# Engineering a Nanobody Against a GCN5-Related N-Acetyltransferase

The target was a GCN5-related N-acetyltransferase from the Terrabacteria group.

Target sequence: MTAPVTAALTPPATLTTDRLRLVPLGPEHLDDVMAALQHEEFQRLTGTHAHFRRADVERHLARVAAADDRADWAILRADDSAYLGEVVLNSLDAPNRSMNFRIALSGPDVVGRGYGTEATRAVVQYAFDVVRLHRLSLGVYAFNPRARRTYENCGFVHEGTERHALHWEGAWVDQHLMGMLATDPRA

Starting nanobody, numbered sequentially along the chain: EVQLLESGGGEVQPGGSLRLSCAASGFTFGDYAMSWYRQAPGKQREWVSVIDEEGLIDYAESVKGRFTISRDNAKNTLYLQMSSLRAEDTAVYYCVRLDLNLFSLSPPSRSYWGQGTLVTVKP

The predicted pose of the binder on its target:
Amino acid sequence: MTAPVTAALTPPATLTTDRLRLVPLGPEHLDDVMAALQHEEFQRLTGTHAHFRRADVERHLARVAAADDRADWAILRADDSAYLGEVVLNSLDAPNRSMNFRIALSGPDVVGRGYGTEATRAVVQYAFDVVRLHRLSLGVYAFNPRARRTYENCGFVHEGTERHALHWEGAWVDQHLMGMLATDPRA
Amino acid sequence: EVQLLESGGGEVQPGGSLRLSCAASGFTFGDYAMSWYRQAPGKQREWVSVIDEEGLIDYAESVKGRFTISRDNAKNTLYLQMSSLRAEDTAVYYCVRLDLNLFSLSPPSRSYWGQGTLVTVKP
């Protein structure tokens, strides 16, 4: 068994797909991140206050760019460099060779075009082949069965359900837990 | 303009069955994920089941195996077939349209709720 290669997290490599460039997230993306944070959906994804001061975001971007226990990418469209969102490996558990996976797309005009699937596959490959993780995990809210299906198509397996994990608009919603092992089939 | 109208609630003995219906209007029904939520007395609302526009289905663990969600896009109607009912299933049941963001980890950007239909399972 091989320990995680933390040098591959500081910074992560730029990843290229047919339509995307995944570049290390950093201070140069401040304006794009500030614009994305104005969307209500993105604010809820980050689990942060609705009040994002520019200085706080700038400090956050510098921190994640320097961190050795996570990898954050800006998702850019290859043909015009449009910022489409971010994809993240975080919550490194080095003795157990695992990380959490998270992706957030910026606005509704970028979803439904396969960009999330494309970015997810690239990061899964990097996580297992370069970072040398054994396990990836994620959560997906139960009201989003298409996202769950998409993670299944990328090779993630349902492992359990956290009851009432989200309080949203006065209602409790379950969260499905999914995982993928380095030895699992990759789609 | 979006309207959702639930029906089919009522009183039932433990172990009994009911079918809830939700008549939808004001939008192209087949293009949207639809959900059932419920609110038991003295509690907040909770998610029960979802069916998306392609027929993918999921259920809360507490109802899995006992409830069946379905849709009839020709009639613009969402259904919840409930069987093996228990006292803890007593609630107002709501039909909900969700405007899902498929790759966002955030909740939907908008939701539209019906007025609800009461299901009472006698203790």

All structures and binding effects described here were computed, not measured.

## The CDR loops and the helix around target R146

The predicted effect of E53→D + L98→D on binding, judged against the starting baseline, was a reduction. In CDR2, D53 preserved the salt bridge to target R146. In CDR3, L98 had rested against target F143 and W168, whereas D98 only grazed F143. A carboxylate probably suited this aromatic surface poorly, although neither mutation was tested alone.

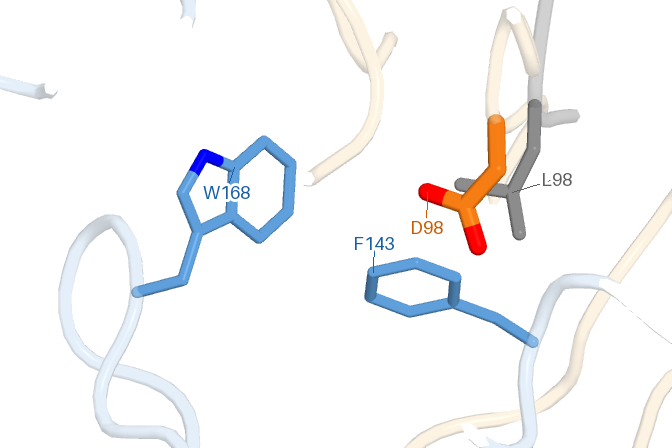
L98→D beside target F143 and W168, with the old side chain in gray, the new one in orange and target residues in blue. These views use one predicted model apiece and draw its polar contacts as dashes; some don't hold up in repeat predictions, and the text doesn't count them.

The N101→T + S104→F design was predicted to bind about as strongly as the baseline. Binder position 101 gave up hydrogen bonds to target E41 and N144. Meanwhile F104, replacing a scarcely engaged serine, settled against target I103, A147, T150 and Y151 and made a backbone hydrogen bond to N144. Gains and losses may have cancelled, and the baseline was kept.

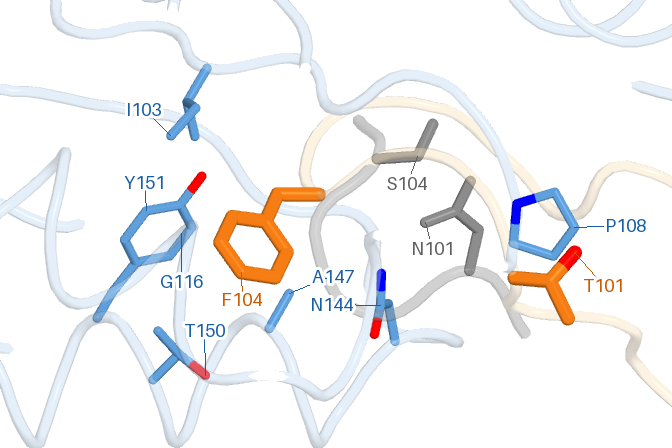
N101→T + S104→F near target I103, N144, A147, T150 and Y151.

The computed affinity conferred by D58→T + L102→I trailed far behind that of the baseline. Binder D58 had formed a salt bridge with target R148 and a hydrogen bond with H176, while binder L102 had lain against target R146. The variant could not be placed reliably, so the fate of these contacts remained uncertain.

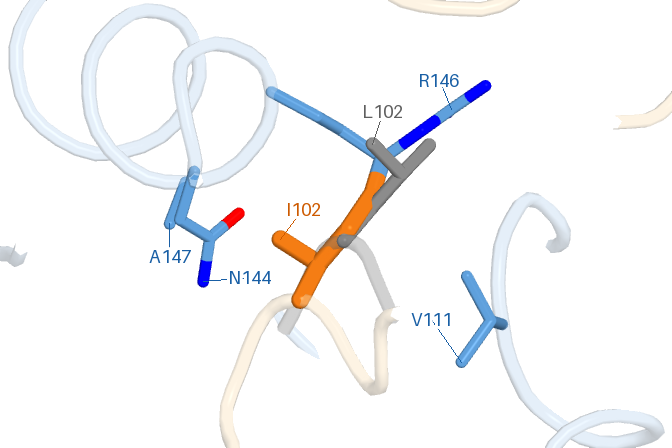
L102→I with target V111, N144, R146 and A147.

## The middle of CDR3 and the site around target G116

For L102→P + F103→E, the modelled effect on binding was a large improvement. F103 had nestled among target L105, G116, T117 and T150. E103 instead hydrogen-bonded to the backbone of target G116 and T117, near the start of a helix, where free amide groups often welcome a carboxylate. P102 retained contact with target R146, made a main-chain hydrogen bond with A147 and may have stiffened the loop. Both mutations entered the baseline, sharing the credit.

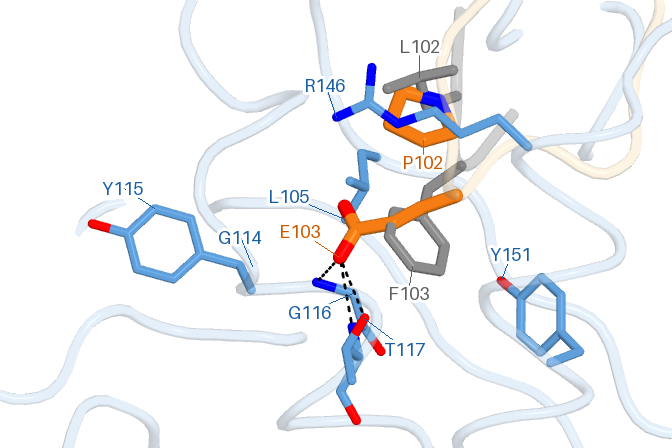
L102→P + F103→E beside target G114, Y115, G116, T117 and R146.

When binding was assessed for S104→T + L105→W, the prediction was weaker than for this new baseline. Binder position 104 lost its hydrogen bond to target E41. The tryptophan kept the leucine's contact with target V140 but exchanged Y151 for L45 and Y141. Binder E103 also lost its bond to the backbone of target T117, suggesting that the added bulk disturbed the loop.

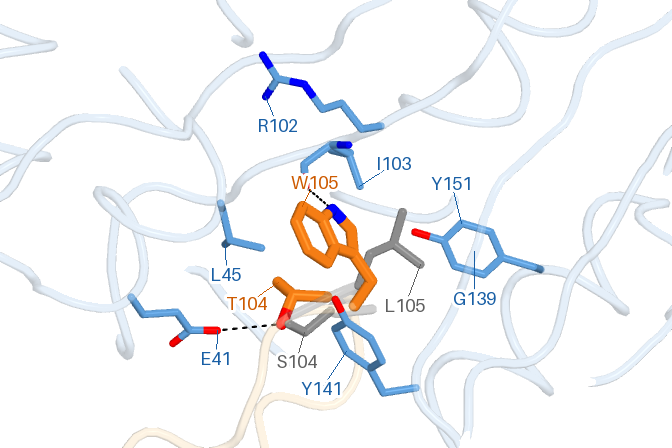
S104→T + L105→W among target E41, L45, I103, Y141 and Y151.

The affinity expected from P102→F + E103→M fell below that of the baseline. The pose shifted, with F102 occupying the site lined by target L105, G116 and Y151, and M103 lying against target A104. The new hydrophobic contacts apparently did not repay the loss of the glutamate's hydrogen bonds.

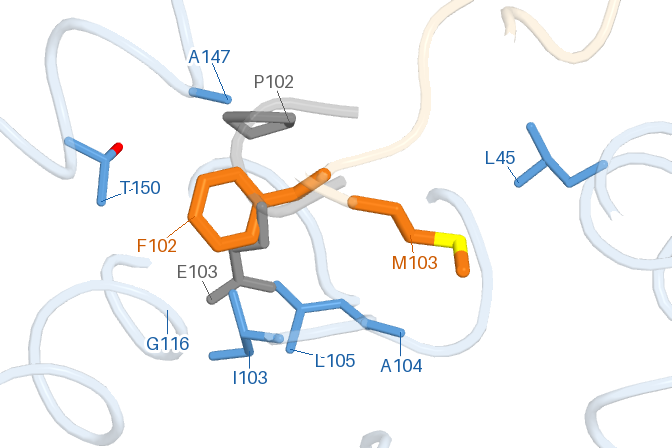
P102→F + E103→M near target A104, L105 and G116, with the old binder laid onto the new pose.

Judged against the baseline, L100→G + P102→Y reduced predicted binding. L100 had leaned on target F143 and N144, but glycine made no lasting contact. Y102 touched target V111 without reproducing the proline's backbone bonds to A147 and T150. Both mutations could have made CDR3 more flexible and costlier to order.

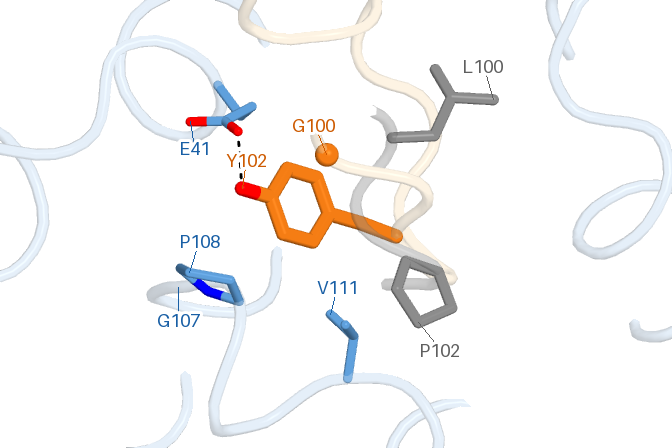
L100→G + P102→Y near target E41, G107 and V111, with the old binder superposed on the new pose.

## The flanks of CDR3 and target F143

The L100→Q + P107→E design bound far less strongly than the baseline in the model. Q100 stayed against target N144 but left F143. P107 had fitted among target Y141, F143, L166 and W168, whereas E107 formed a salt bridge with target R44 close to the like charge of E40. Nonpolar packing had seemingly been traded for an ion pair partly offset by repulsion.

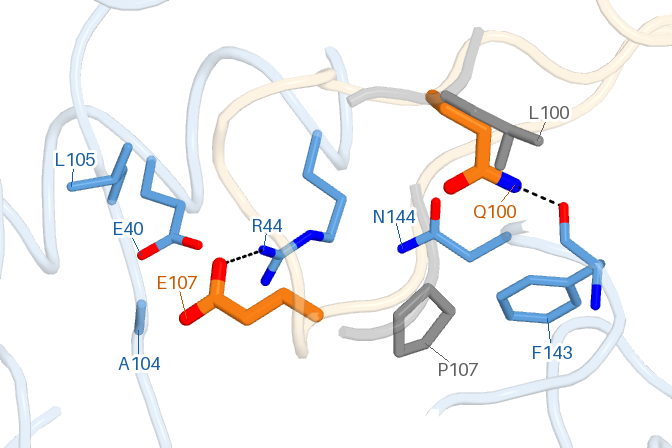
L100→Q + P107→E with target E40, R44, F143 and N144, the old binder overlaid on the new pose.

The predicted affinity conferred by L100→D + N101→S was far below the baseline's. L100 had contacted target F143, while N101 had touched target V111 and made a backbone hydrogen bond to N144. No trustworthy pose emerged to explain the loss, but the result agreed with the glycine and glutamine designs in suggesting that position 100 favored a hydrophobic side chain.

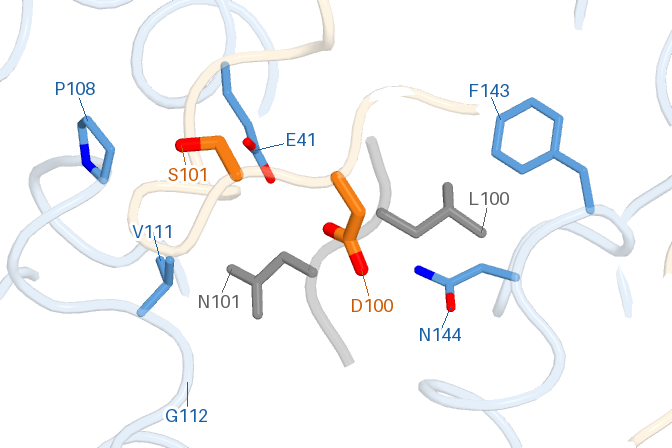
L100→D + N101→S laid onto the earlier pose, beside target V111, F143 and N144.

## Target helices facing CDR3 and CDR2

The computed effect of E103→S + S104→T was a reduction in binding relative to the baseline. S103 merely brushed target N144, and was presumably too short to replace the glutamate's bonds to G116 and T117. T104 lay against target A147, whereas the serine had hydrogen-bonded to E41.

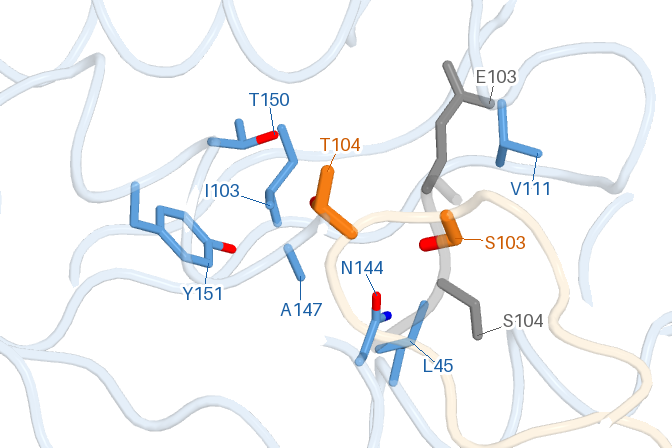
E103→S + S104→T near target N144, A147 and Y151, with the old binder laid onto the new pose.

The E53→D + E103→M design was predicted to bind less strongly than the baseline. D53 again maintained the salt bridge to target R146. M103 fitted among target I103, L105, G116, T150 and Y151 but made none of the glutamate's hydrogen bonds. As with the original phenylalanine, filling this site seemed less useful than satisfying its backbone groups.

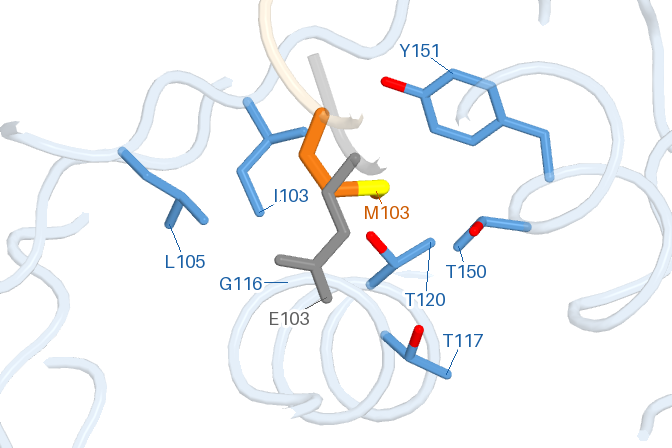
E103→M among target I103, L105, G116, T117, T150 and Y151.

The modelled affinity conferred by E53→D + E54→W exceeded that of the baseline. E54 had hardly reached target R146, but W54 packed against it while D53 held the salt bridge. An indole beside an arginine can offer a cation–π interaction, a plausible contribution here, though the tryptophan was not tested alone. Both mutations were carried forward.

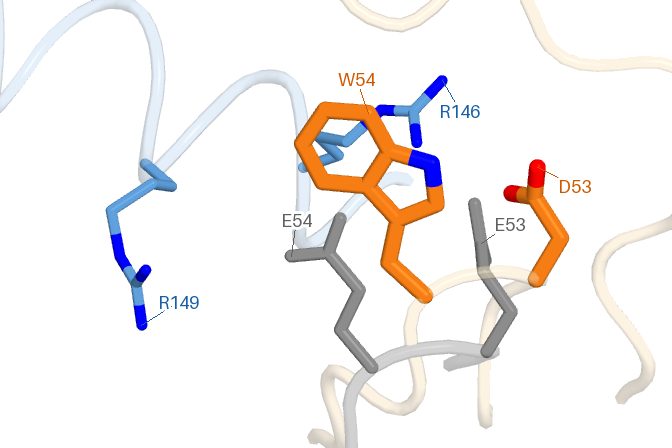
E53→D + E54→W beside target R146 and R149.

Against this updated baseline, the predicted effect of S104→Y + S109→K was a large reduction in binding. Y104 pressed against target L105 and G116, and binder residues 101 to 103 each lost a contact, possibly through crowding. Phenylalanine had been tolerated at position 104, but in a loop that lacked P102 and E103. K109 also gave up the serine's contact with target E40 and its backbone hydrogen bond to R44.

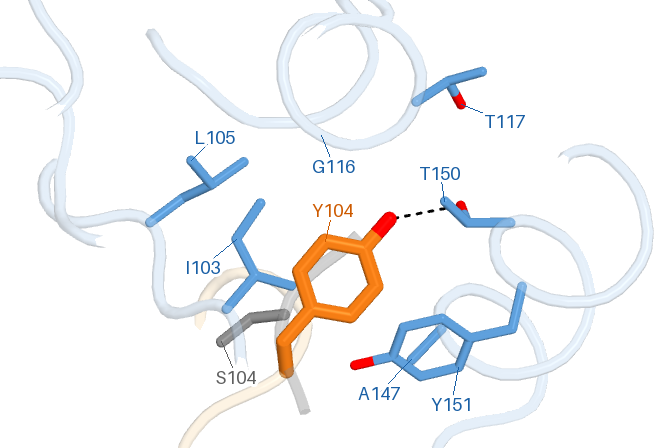
S104→Y among target I103, L105, G116, T117 and Y151.

Assessed for binding, the D52→S + S104→G design was computed to be much weaker than the baseline. D52 had rested on target P145, while S104 had only light contacts, including target I103 and A147. With no dependable pose for the variant, these modest interactions did not explain the size of the loss.

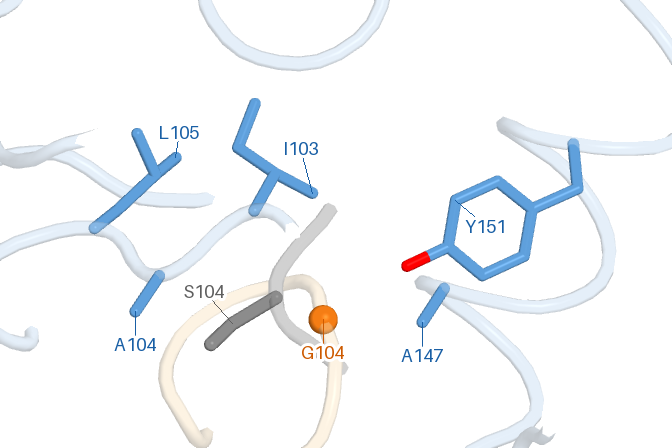
S104→G with target I103, A104, L105, A147 and Y151.

## The end of CDR3 and target W168

The affinity predicted for I57→Y + P108→Y fell far short of the baseline's. Neither residue at CDR2 position 57 engaged the target consistently. Binder P108 had contacted both target F143 and W168, whereas Y108 kept only W168. Binder P102 and E103 lost contacts as well, so replacing the proline may have altered the wider loop.

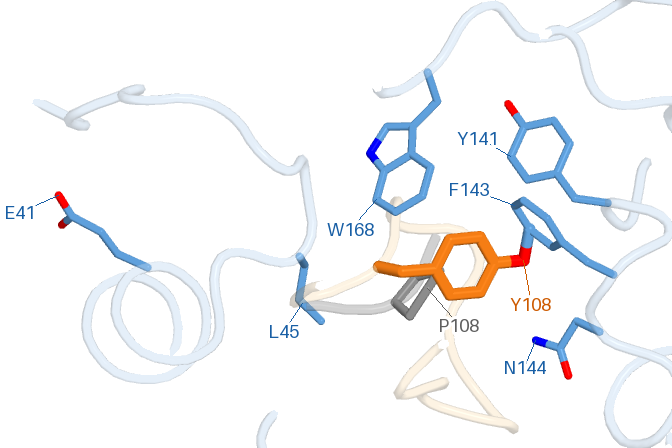
P108→Y beside target Y141, F143 and W168.

The expected effect of P107→H + S109→Q on binding, judged against the baseline, was an improvement. H107 retained the proline's contacts with target Y141 and W168 and exchanged L166 for R44. Unlike the earlier glutamate, its ring could plausibly suit both the aromatic residues and the arginine. Q109 only skimmed target H39 to E41, while binder P102 and S104 gained backbone hydrogen bonds to target A147 and N144, respectively. The pair joined the baseline, their separate contributions unresolved.

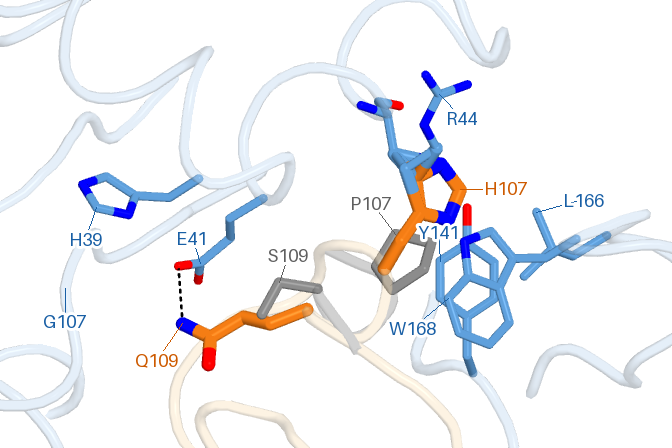
P107→H + S109→Q near target H39, E41, R44, Y141 and W168.

## The whole interface

The best design carried E53→D + E54→W + L102→P + F103→E + P107→H + S109→Q. It was predicted to bind far better than the starting nanobody, and its interface was modelled with confidence.

Final sequence: EVQLLESGGGEVQPGGSLRLSCAASGFTFGDYAMSWYRQAPGKQREWVSVIDDWGLIDYAESVKGRFTISRDNAKNTLYLQMSSLRAEDTAVYYCVRLDLNPESLSHPQRSYWGQGTLVTVKP

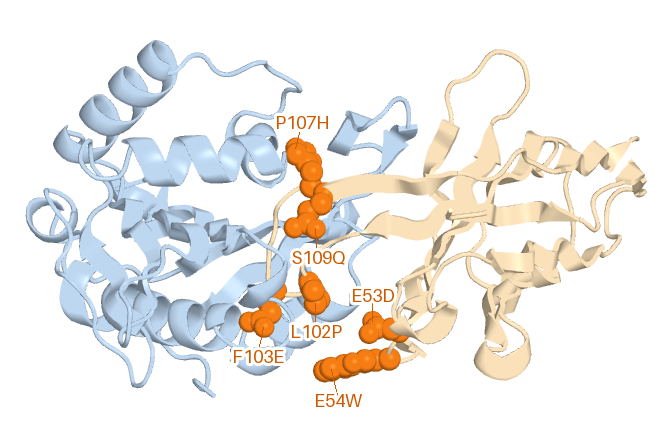
The final complex, with the target in pale blue, the binder in pale orange and side chains that differ from the start as orange spheres.

The predictions favored a binder that matched several distinct surfaces. At the helix start around target G116, they preferred glutamate at binder position 103, together with proline at 102. Around target R146, they favored an acid at binder position 53 beside tryptophan at 54. The aromatic patch of target Y141, F143 and W168 was best served by binder leucines at 98 and 100, a compact ring such as histidine at 107 (tested with glutamine at 109), and proline at 108. Binder L105 occupied a hydrophobic site including target V140 and Y151. Framework residues Y37 and Q44 to W47 contacted the target hairpin between H164 and D174, but were never varied.

Because mutations came in pairs, these preferences remained inferences. Within that limit, the predictions argued against polar replacements for the binder's leucines at 98 and 100, aromatic residues at 102, hydrophobic or short side chains at 103, and an acid at 107 near target E40. With P102 and E103 in place, they also favored keeping serine at 104 and avoiding extra bulk at 105 and 108.